Client: A tryptophan juts from a helix of my target, an SRPBCC family protein from bacteria, beside a hydrophobic patch.

The target sequence is MERSTTVAAAADVAFDRVLGDELTGVFDRGHLLLPAIVGTDPISGGDARWGTRLGQSRRIRLADGGSMVETVRTIDAPTATTYTMGDLTGPFAALYSGVLGEWNFAPEGAGTRVTWRWRLRPKGIAGRLAAPVIAWMWQGYAAKALERIRTALAAPQD

My starting minibinder is MKKVKITPELTKAQKEALEILAKSYKDFPVDETLEAFLKDNRGVEMEIVTDENGEEVIYLPAYLNEEDEQ

Computed backbone of the complex, before any changes:
């Protein structure tokens, strides 16, 4: 599943902003059965800015009481980064064992097209059959998150 | 790569899966939510790919396609 927005910033600015933003500020609103992020707890690489070191990891706490561990897998700045979600707890863990996440930053006119992608690792037939409904709910969740990002990047910075 | 098309019969399994997630919410309107999804869905296709470890990973083609909200 994926969703894009266009931001009024160069790719390197957009890349740094997306990775540097606090998750609780970007993913502050839930959508349907998909919960907001309410906190993070560093596991590895917390001495460096997030997204600057392979293998950086943190536990993401969700508003529904669930959690997951995010781990940085690839960094191709300013074009792309990938991560995994693993060690899932709570309601989502009943259907899925993990997520493969991706951020892409492609120049588009004077700005950048920012694309967010998720791929689900199902735990069986229930996870497979739920995936289209999860992806449909995720569209609204991602729209809210990308709106935060787009708005933040539309403002001039010193 | 394996493609699966969504059909009305999958609705029961989708409802059961949503009920698993909804257990952590008070009074979540599962039936209404599924109806909204079905009204918005016209033969969605899924791509199922196998990663380098032999595990299945589900990727859906972008629904950004409905409208780009720029």
């Amino acid at each position: 599943m994926e969703r894009s927005t266009t931001v009024a910033a160069a790719a390197d600015v957009a890349f740094d902003r997306v990775l540097g933003d606090e998750l609780t500020g970007v993913f502050d609103r839930g959508h349907l059965l998909l919960p907001a992020i309410v906190g993070t707890d560093p596991i590895s690489g917390g001495d460096a800015r997030w997204g600057t070191r392979l293998g950086q990891s943190r536990r993401i706490r969700l508003a529904d009481g669930g959690s997951m561990v995010e781990t940085v897998r690839t960094i191709d700045a300013p074009t792309a980064t990938t991560y995994t979600m693993g060690d899932l707890t709570g309601p989502f863990a009943a259907l899925y064992s993990g997520v493969l996440g991706e951020w892409n930053f492609a120049p588009e006119g004077a700005g950048t097209r920012v694309t967010w992608r998720w791929r689900l690792r199902p735990k069986g037939i229930a996870g497979r059959l739920a995936a289209p409904v999860i992806a449909w709910m995720w569209q609204g969740y991602a729209a809210k998150a990308l709106e935060r990002i787009r708005t933040a990047l539309a403002a001039p910075q010193d | 790569m394996k493609k699966v098309k969504i059909t009305p019969e999958l609705t029961k399994a989708q409802k059961e899966a949503l009920e698993i997630l909804a257990k952590s919410y008070k009074d979540f309107p599962v039936d209404e939510t599924l109806e909204a999804f079905l009204k918005d869905n016209r033969g969605v296709e899924m791509e199922i790919v196998t990663d380098e470890n032999g595990e299945e990973v589900i990727y859906l083609p972008a629904y950004l396609n409905e409208e780009d909200e720029q």

How do they meet?

Consultant: Every structure and outcome here is a prediction, with no binding measurement behind it. That tryptophan, target W136, meets A36, F37 and D40 on the binder's second helix. The binder's first helix covers target L129, V133 and L95, and the following loop reaches target L32 and L33. Its third strand makes backbone hydrogen bonds with target L120 and M1, while acidic binder residues pair with target R121 and R128.

Client: Tell me if F28Y with D68E compromises binding.

Consultant: No, predicted binding is intact, and the starting design remains the incumbent. At binder loop position 28, tyrosine rests against target L32 and L33 as phenylalanine does, so the added hydroxyl seems tolerated. Binder position 68 makes no lasting contact with either acid.

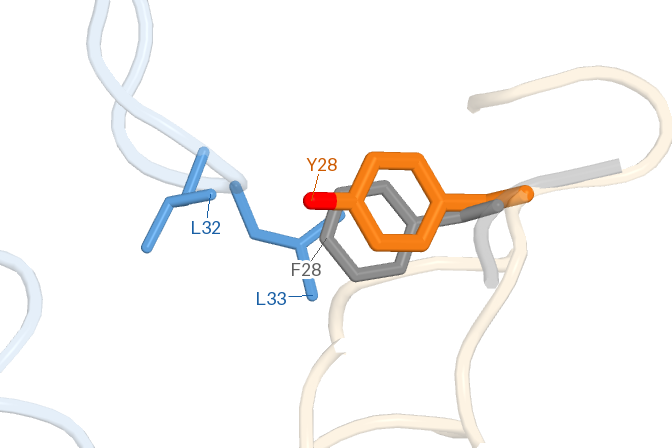
F28Y is shown with the old side chain in gray, the new one in orange, and target L32 and L33 in blue. Here and below, any dashes link polar atoms that lie close in one sampled model; the text counts only contacts that most of the models share.

Client: Up, down, or flat: how does R42F affect binding?

Consultant: Down, steeply, in the prediction. R42, on the binder's second strand, has no stable contact with the target, yet the mutant cannot be placed reliably. The contacts don't explain this; exchanging a charge for an oily ring might disturb the binder itself.

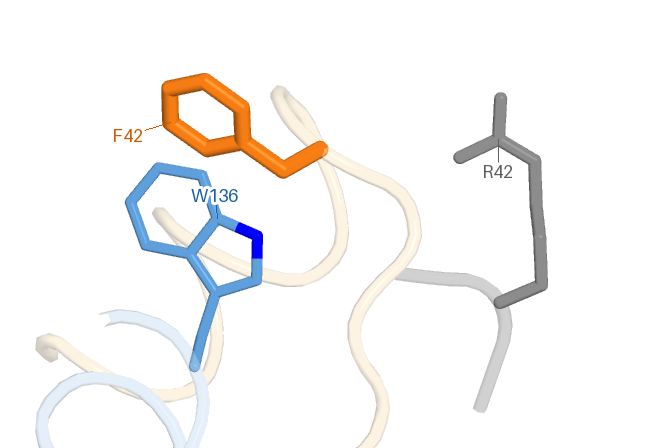
The R42F mutant is laid onto the earlier design's pose, with target W136 drawn.

Client: After the Y59K mutation, does binding go down?

Consultant: No, it is predicted to stay level. Y59, on the binder's third strand, hydrogen-bonds to target E2 and leans on target R119. Lysine keeps neither contact, which suggests both are dispensable.

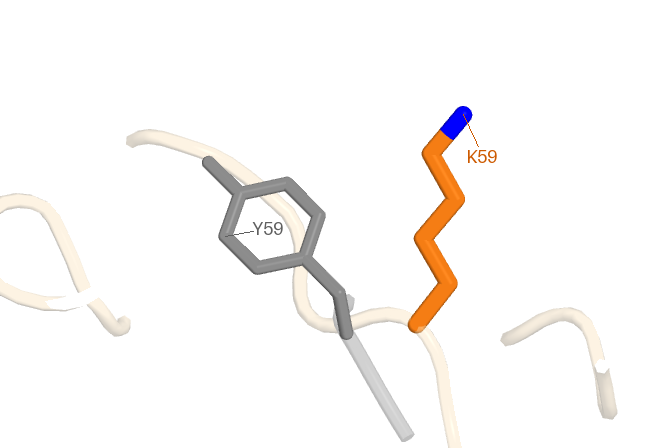
Y59K is shown with the old binder laid onto the new pose and no target residue near enough to draw.

Client: What verdict would you give Y25F with D68Y?

Consultant: Neutral; computed binding is flat. Without its hydroxyl, binder loop residue 25 loses a hydrogen bond to the backbone of target L33, though the ring still touches that leucine. Binder position 68 stays unengaged. The bond apparently adds little.

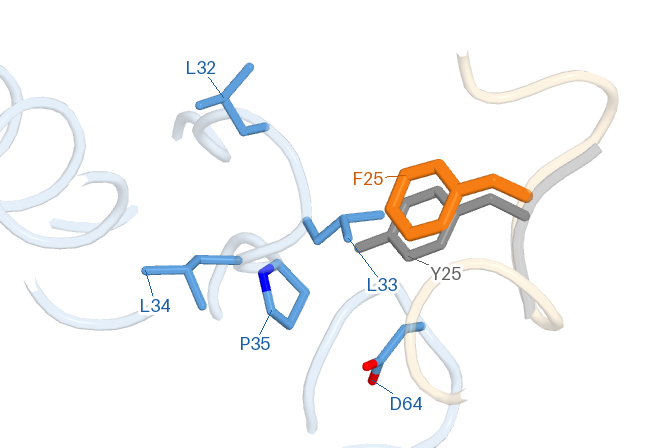
Y25F is shown with target L32, L33, L34, P35 and D64.

Client: Would Y25R with P61G disrupt binding?

Consultant: No, it greatly enhances predicted binding, and this mutant becomes the incumbent. Binder R25 still lies against target L33, but its hydrogen bond goes to the backbone of target L32. Position 61, on the binder's third strand, has no steady contact before or after, though glycine may let the strand settle differently. Binder A22, T33 and V44 gain contacts with target L33, L32 and P132 respectively, while binder D40 releases target W136. Neither mutation can take the credit alone.

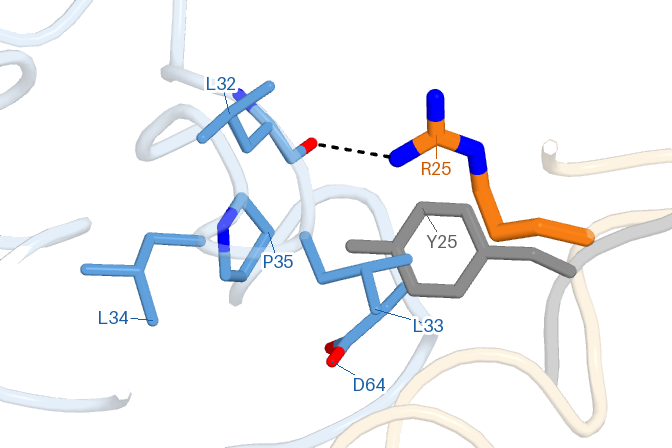
Y25R is shown with target L32, L33, L34, P35 and D64.

Client: Suppose I say N53D would impair recognition of the target. True?

Consultant: Not true; recognition is predicted to improve, so N53D joins Y25R and P61G in the incumbent. This binder loop position holds no steady contact either way. Elsewhere, binder Q14 gains packing against target P132 and a hydrogen bond to the backbone of target V133, while binder E55 loses its salt bridge to target R121. Extra negative charge may suit the target's arginines, but no direct contact shows it.

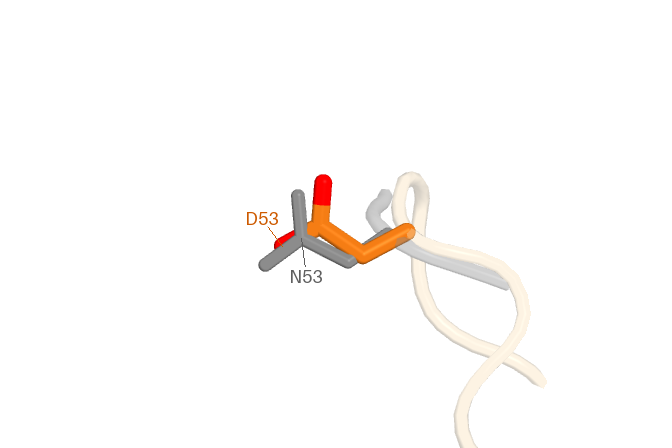
N53D is shown with no target residue near enough to draw.

Client: Tell me if M46I compromises binding.

Consultant: Yes, predicted binding is badly compromised. Both side chains reach target P132 from the binder's second strand, but with isoleucine, binder V44 leaves that proline and Q14 loses its new contacts. Branching near the backbone may crowd a spot that flexible methionine fits.

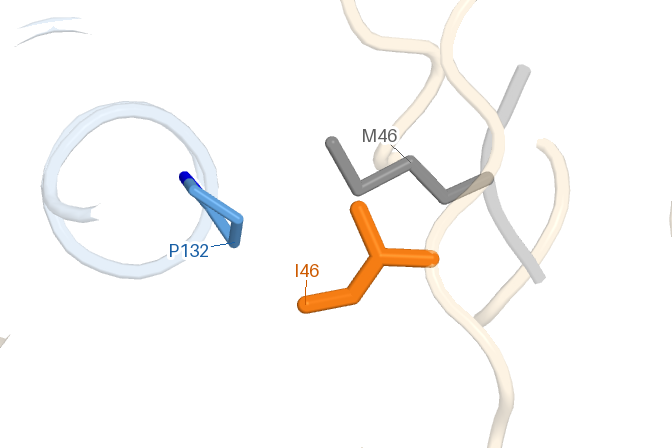
M46I is shown beside target P132, with the old binder laid onto the new pose.

Client: Up, down, or flat for F28M?

Consultant: Far down, as modelled. Methionine still touches target L32 and L33, but binder L18 loses target M137, and binder Q14 again gives up its new contacts. Since tyrosine is tolerated in the earlier design, these leucines seem to prefer a broad, rigid ring.

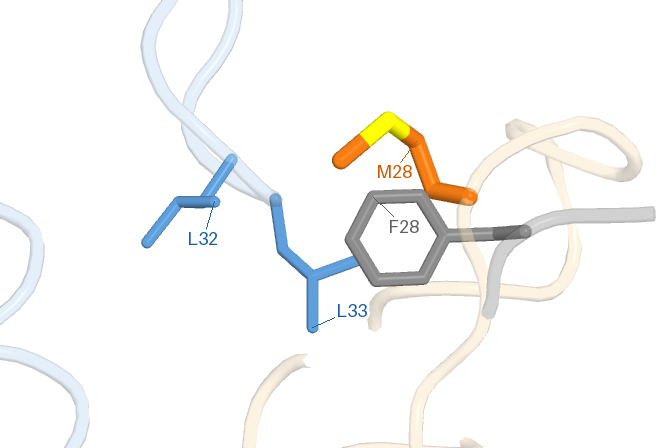
F28M is shown with target L32 and L33.

Client: After A36I and L60F together, does binding go down?

Consultant: Yes, it is expected to fall sharply. On the binder's second helix, I36 meets target W136 as alanine does. On its third strand, F60 keeps leucine's packing partners and adds target P132, but loses the backbone hydrogen bond to target M1. The larger ring may pry the strand away, although either mutation could be responsible.

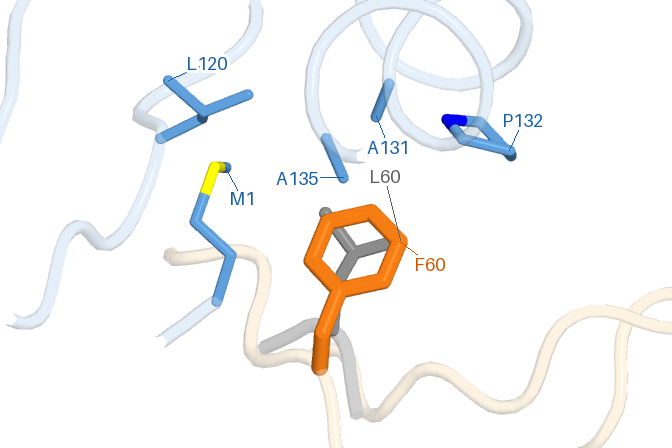
L60F is shown with target M1, L120, A131, P132 and A135.

Client: What is your verdict on Q14H with F37R?

Consultant: Strongly unfavorable; predicted binding goes down. On the binder's first helix, H14 keeps glutamine's hydrogen bond to the backbone of target L129, but loses the one to V133 and the contact with P132. Binder F37 covers target P132, V133 and W136, whereas arginine retains only W136. A charge probably suits that nonpolar patch poorly, but the two effects cannot be separated.

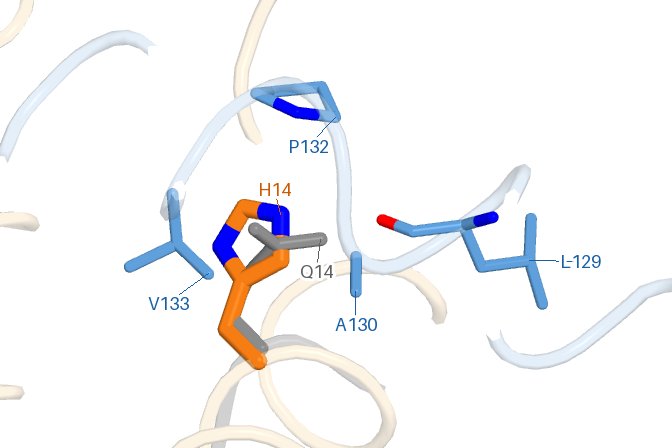
Q14H is shown with target L129, A130, P132 and V133.

Client: Would I58W disrupt binding?

Consultant: Yes, severely, according to the prediction. From the binder's third strand, I58 fits among target P122, R128 and A131. Tryptophan preserves the backbone hydrogen bond to target L120 but no longer reaches A131, suggesting that its double ring is too bulky to seat there.

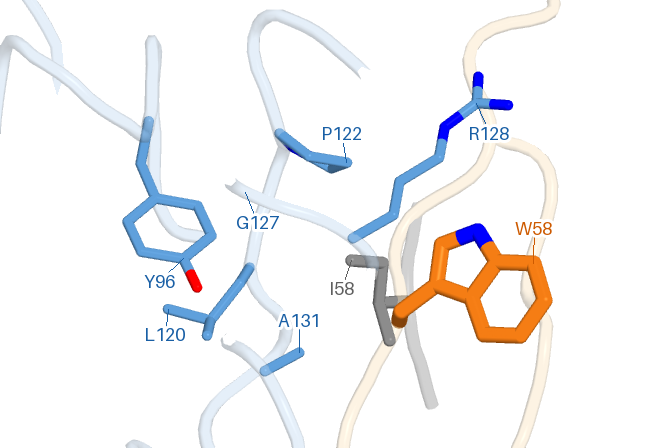
I58W is shown with target Y96, L120, P122, G127, R128 and A131.

Client: R25M would impair recognition: true or not?

Consultant: True, modelled recognition is greatly impaired. Methionine keeps the contact with target L33, but its side chain cannot donate a hydrogen bond to the backbone of target L32. Binder A22 also loses target L33. Arginine's polar tip thus seems to matter in the incumbent, unlike tyrosine's hydroxyl in the starting design. What P61G contributes remains open.

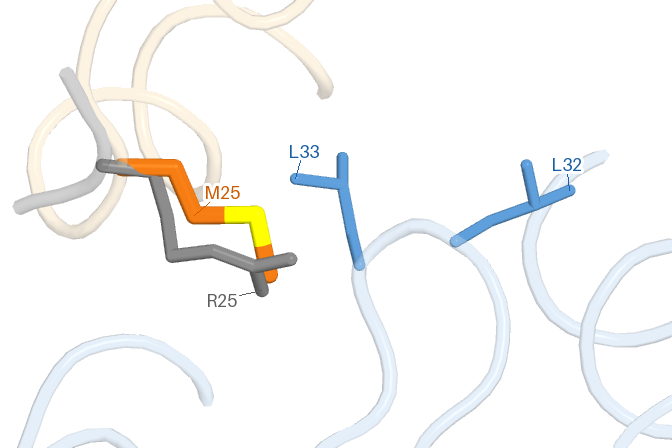
R25M is shown with target L32 and L33.

Client: Tell me if I58M compromises binding.

Consultant: No, computed binding is about the same, so the incumbent keeps isoleucine. Methionine retains the backbone bond to target L120 and the packing against P122, R128 and A131. A slender, flexible chain apparently fits where tryptophan cannot.

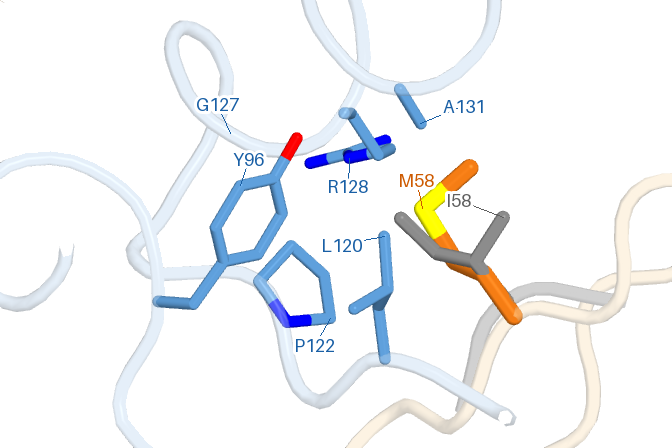
I58M is shown with target Y96, L120, P122, G127, R128 and A131.

Client: Up, down, or flat: what does D51S do to binding?

Consultant: Down, by a large predicted margin. D51, on the binder's second strand, forms a salt bridge with target R121, while neutral serine finds no lasting partner. With binder E55 already unpaired in the incumbent, this may remove that arginine's remaining countercharge.

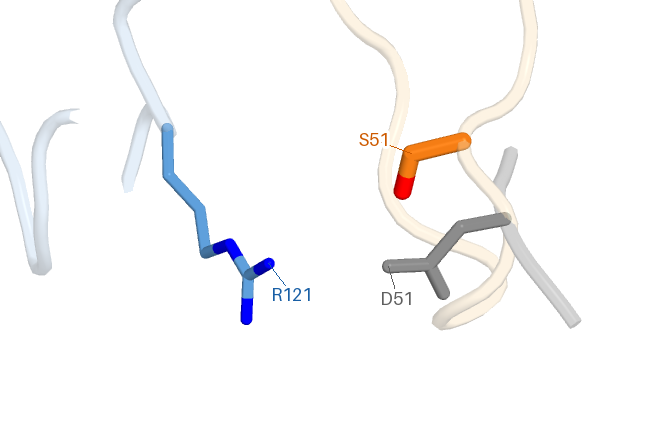
D51S is shown with target R121.

Client: After F37S with V57A, is binding lower?

Consultant: Yes, it is predicted to be much lower. Binder S37 touches target W136 but leaves P132 and V133. On the binder's third strand, V57 rests on target R119, which alanine only grazes. Lost nonpolar coverage is a plausible cause, though neither mutation is seen alone.

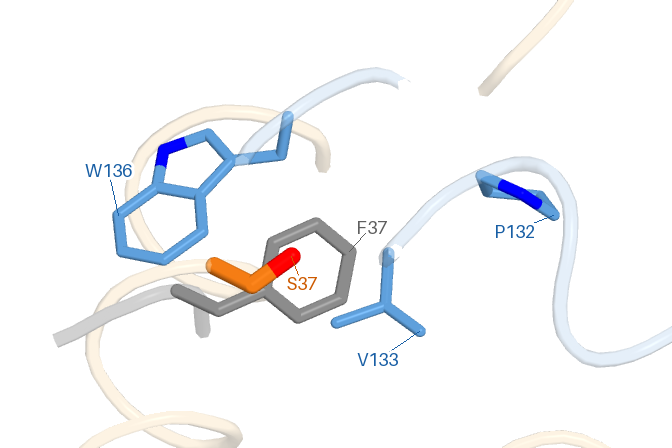
F37S is shown with target P132, V133 and W136.

Client: What verdict does V57W get?

Consultant: Neutral; expected binding is flat, and the incumbent stands. Tryptophan spreads beyond target R119 onto G98, V99, L100, L120 and R121, but binder D51 loses its salt bridge to R121. The new packing may simply offset that loss, a compensation serine at 51 cannot offer.

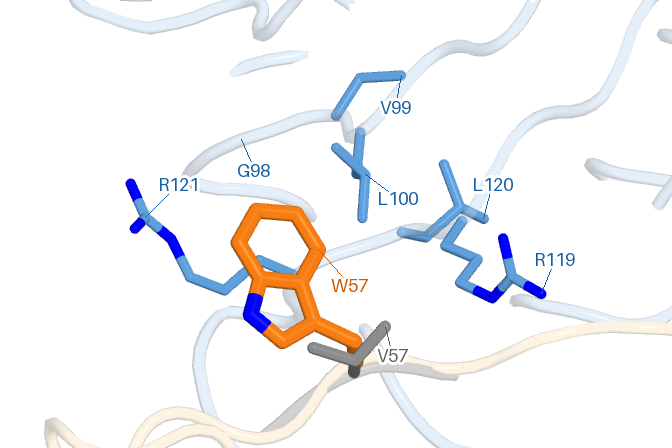
V57W is shown with target G98, V99, L100, R119, L120 and R121.

Client: Would Y63P disrupt binding?

Consultant: Yes, predicted binding is heavily disrupted. In the incumbent's third strand, Y63 lies against target P132, A135 and W136 and hydrogen-bonds to the backbone of P132 and W136. Proline lacks both the reach and the hydroxyl, and merely brushes target Q139. It may also distort the strand.

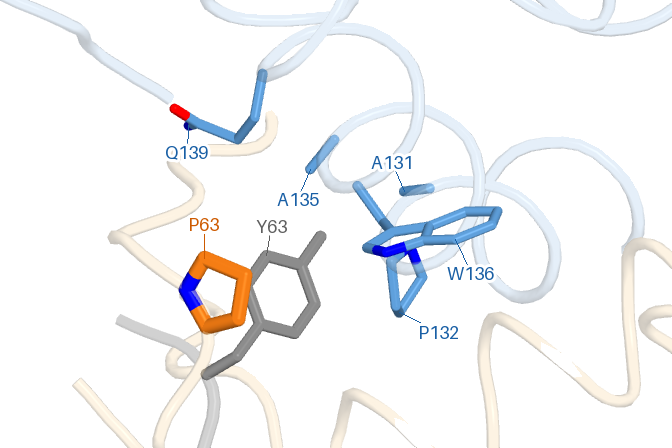
Y63P is shown with target A131, P132, A135, W136 and Q139.

Client: Which design comes out best overall?

Consultant: The one carrying Y25R, N53D and P61G. It is predicted to bind far better than the start, with a confidently modelled interface.

Its sequence is MKKVKITPELTKAQKEALEILAKSRKDFPVDETLEAFLKDNRGVEMEIVTDEDGEEVIYLGAYLNEEDEQ

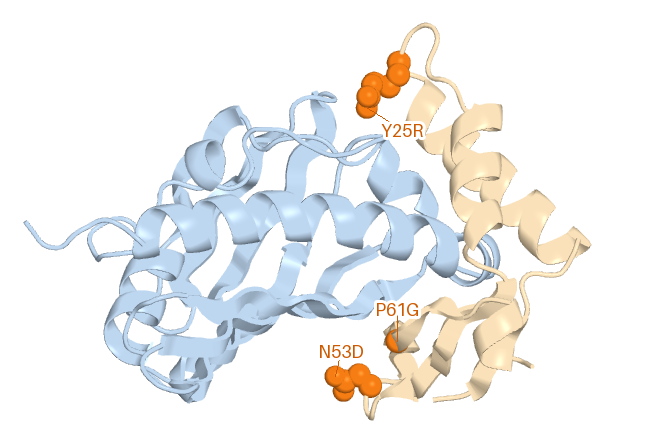
The whole final complex is shown with the target in pale blue, the binder in pale orange, and side chains that differ from the start as orange spheres.

Client: So what does this target want from a binder?

Consultant: The predictions favor close nonpolar coverage of the target helix around P132, V133 and W136. The binder supplies it with a flexible methionine at 46, a tyrosine at 63 and probably a phenylalanine at 37, although that position changes only in paired mutations. Binder Q14 adds hydrogen bonds to the same helix's backbone. Its P132 contact and V133 bond vanish in many poorer mutants, so they may signal good overall seating.

At the target's L32 and L33 loop, the predictions favor an aromatic ring at binder position 28 and arginine at 25, the latter seen alongside glycine at 61. Toward the target's arginines, they favor aspartate at binder positions 51 and 53. The binder's third strand does best with its backbone bonds to target L120 and M1 intact, isoleucine or methionine at 58, and probably leucine at 60. Binder positions 57, 59 and 68 tolerate some change without predicted gain.

They argue against excess bulk at binder position 58, isoleucine at 46, methionine at 25 or 28, serine at 51, proline at 63, and phenylalanine at 42, even though the arginine there has no steady hold on the target.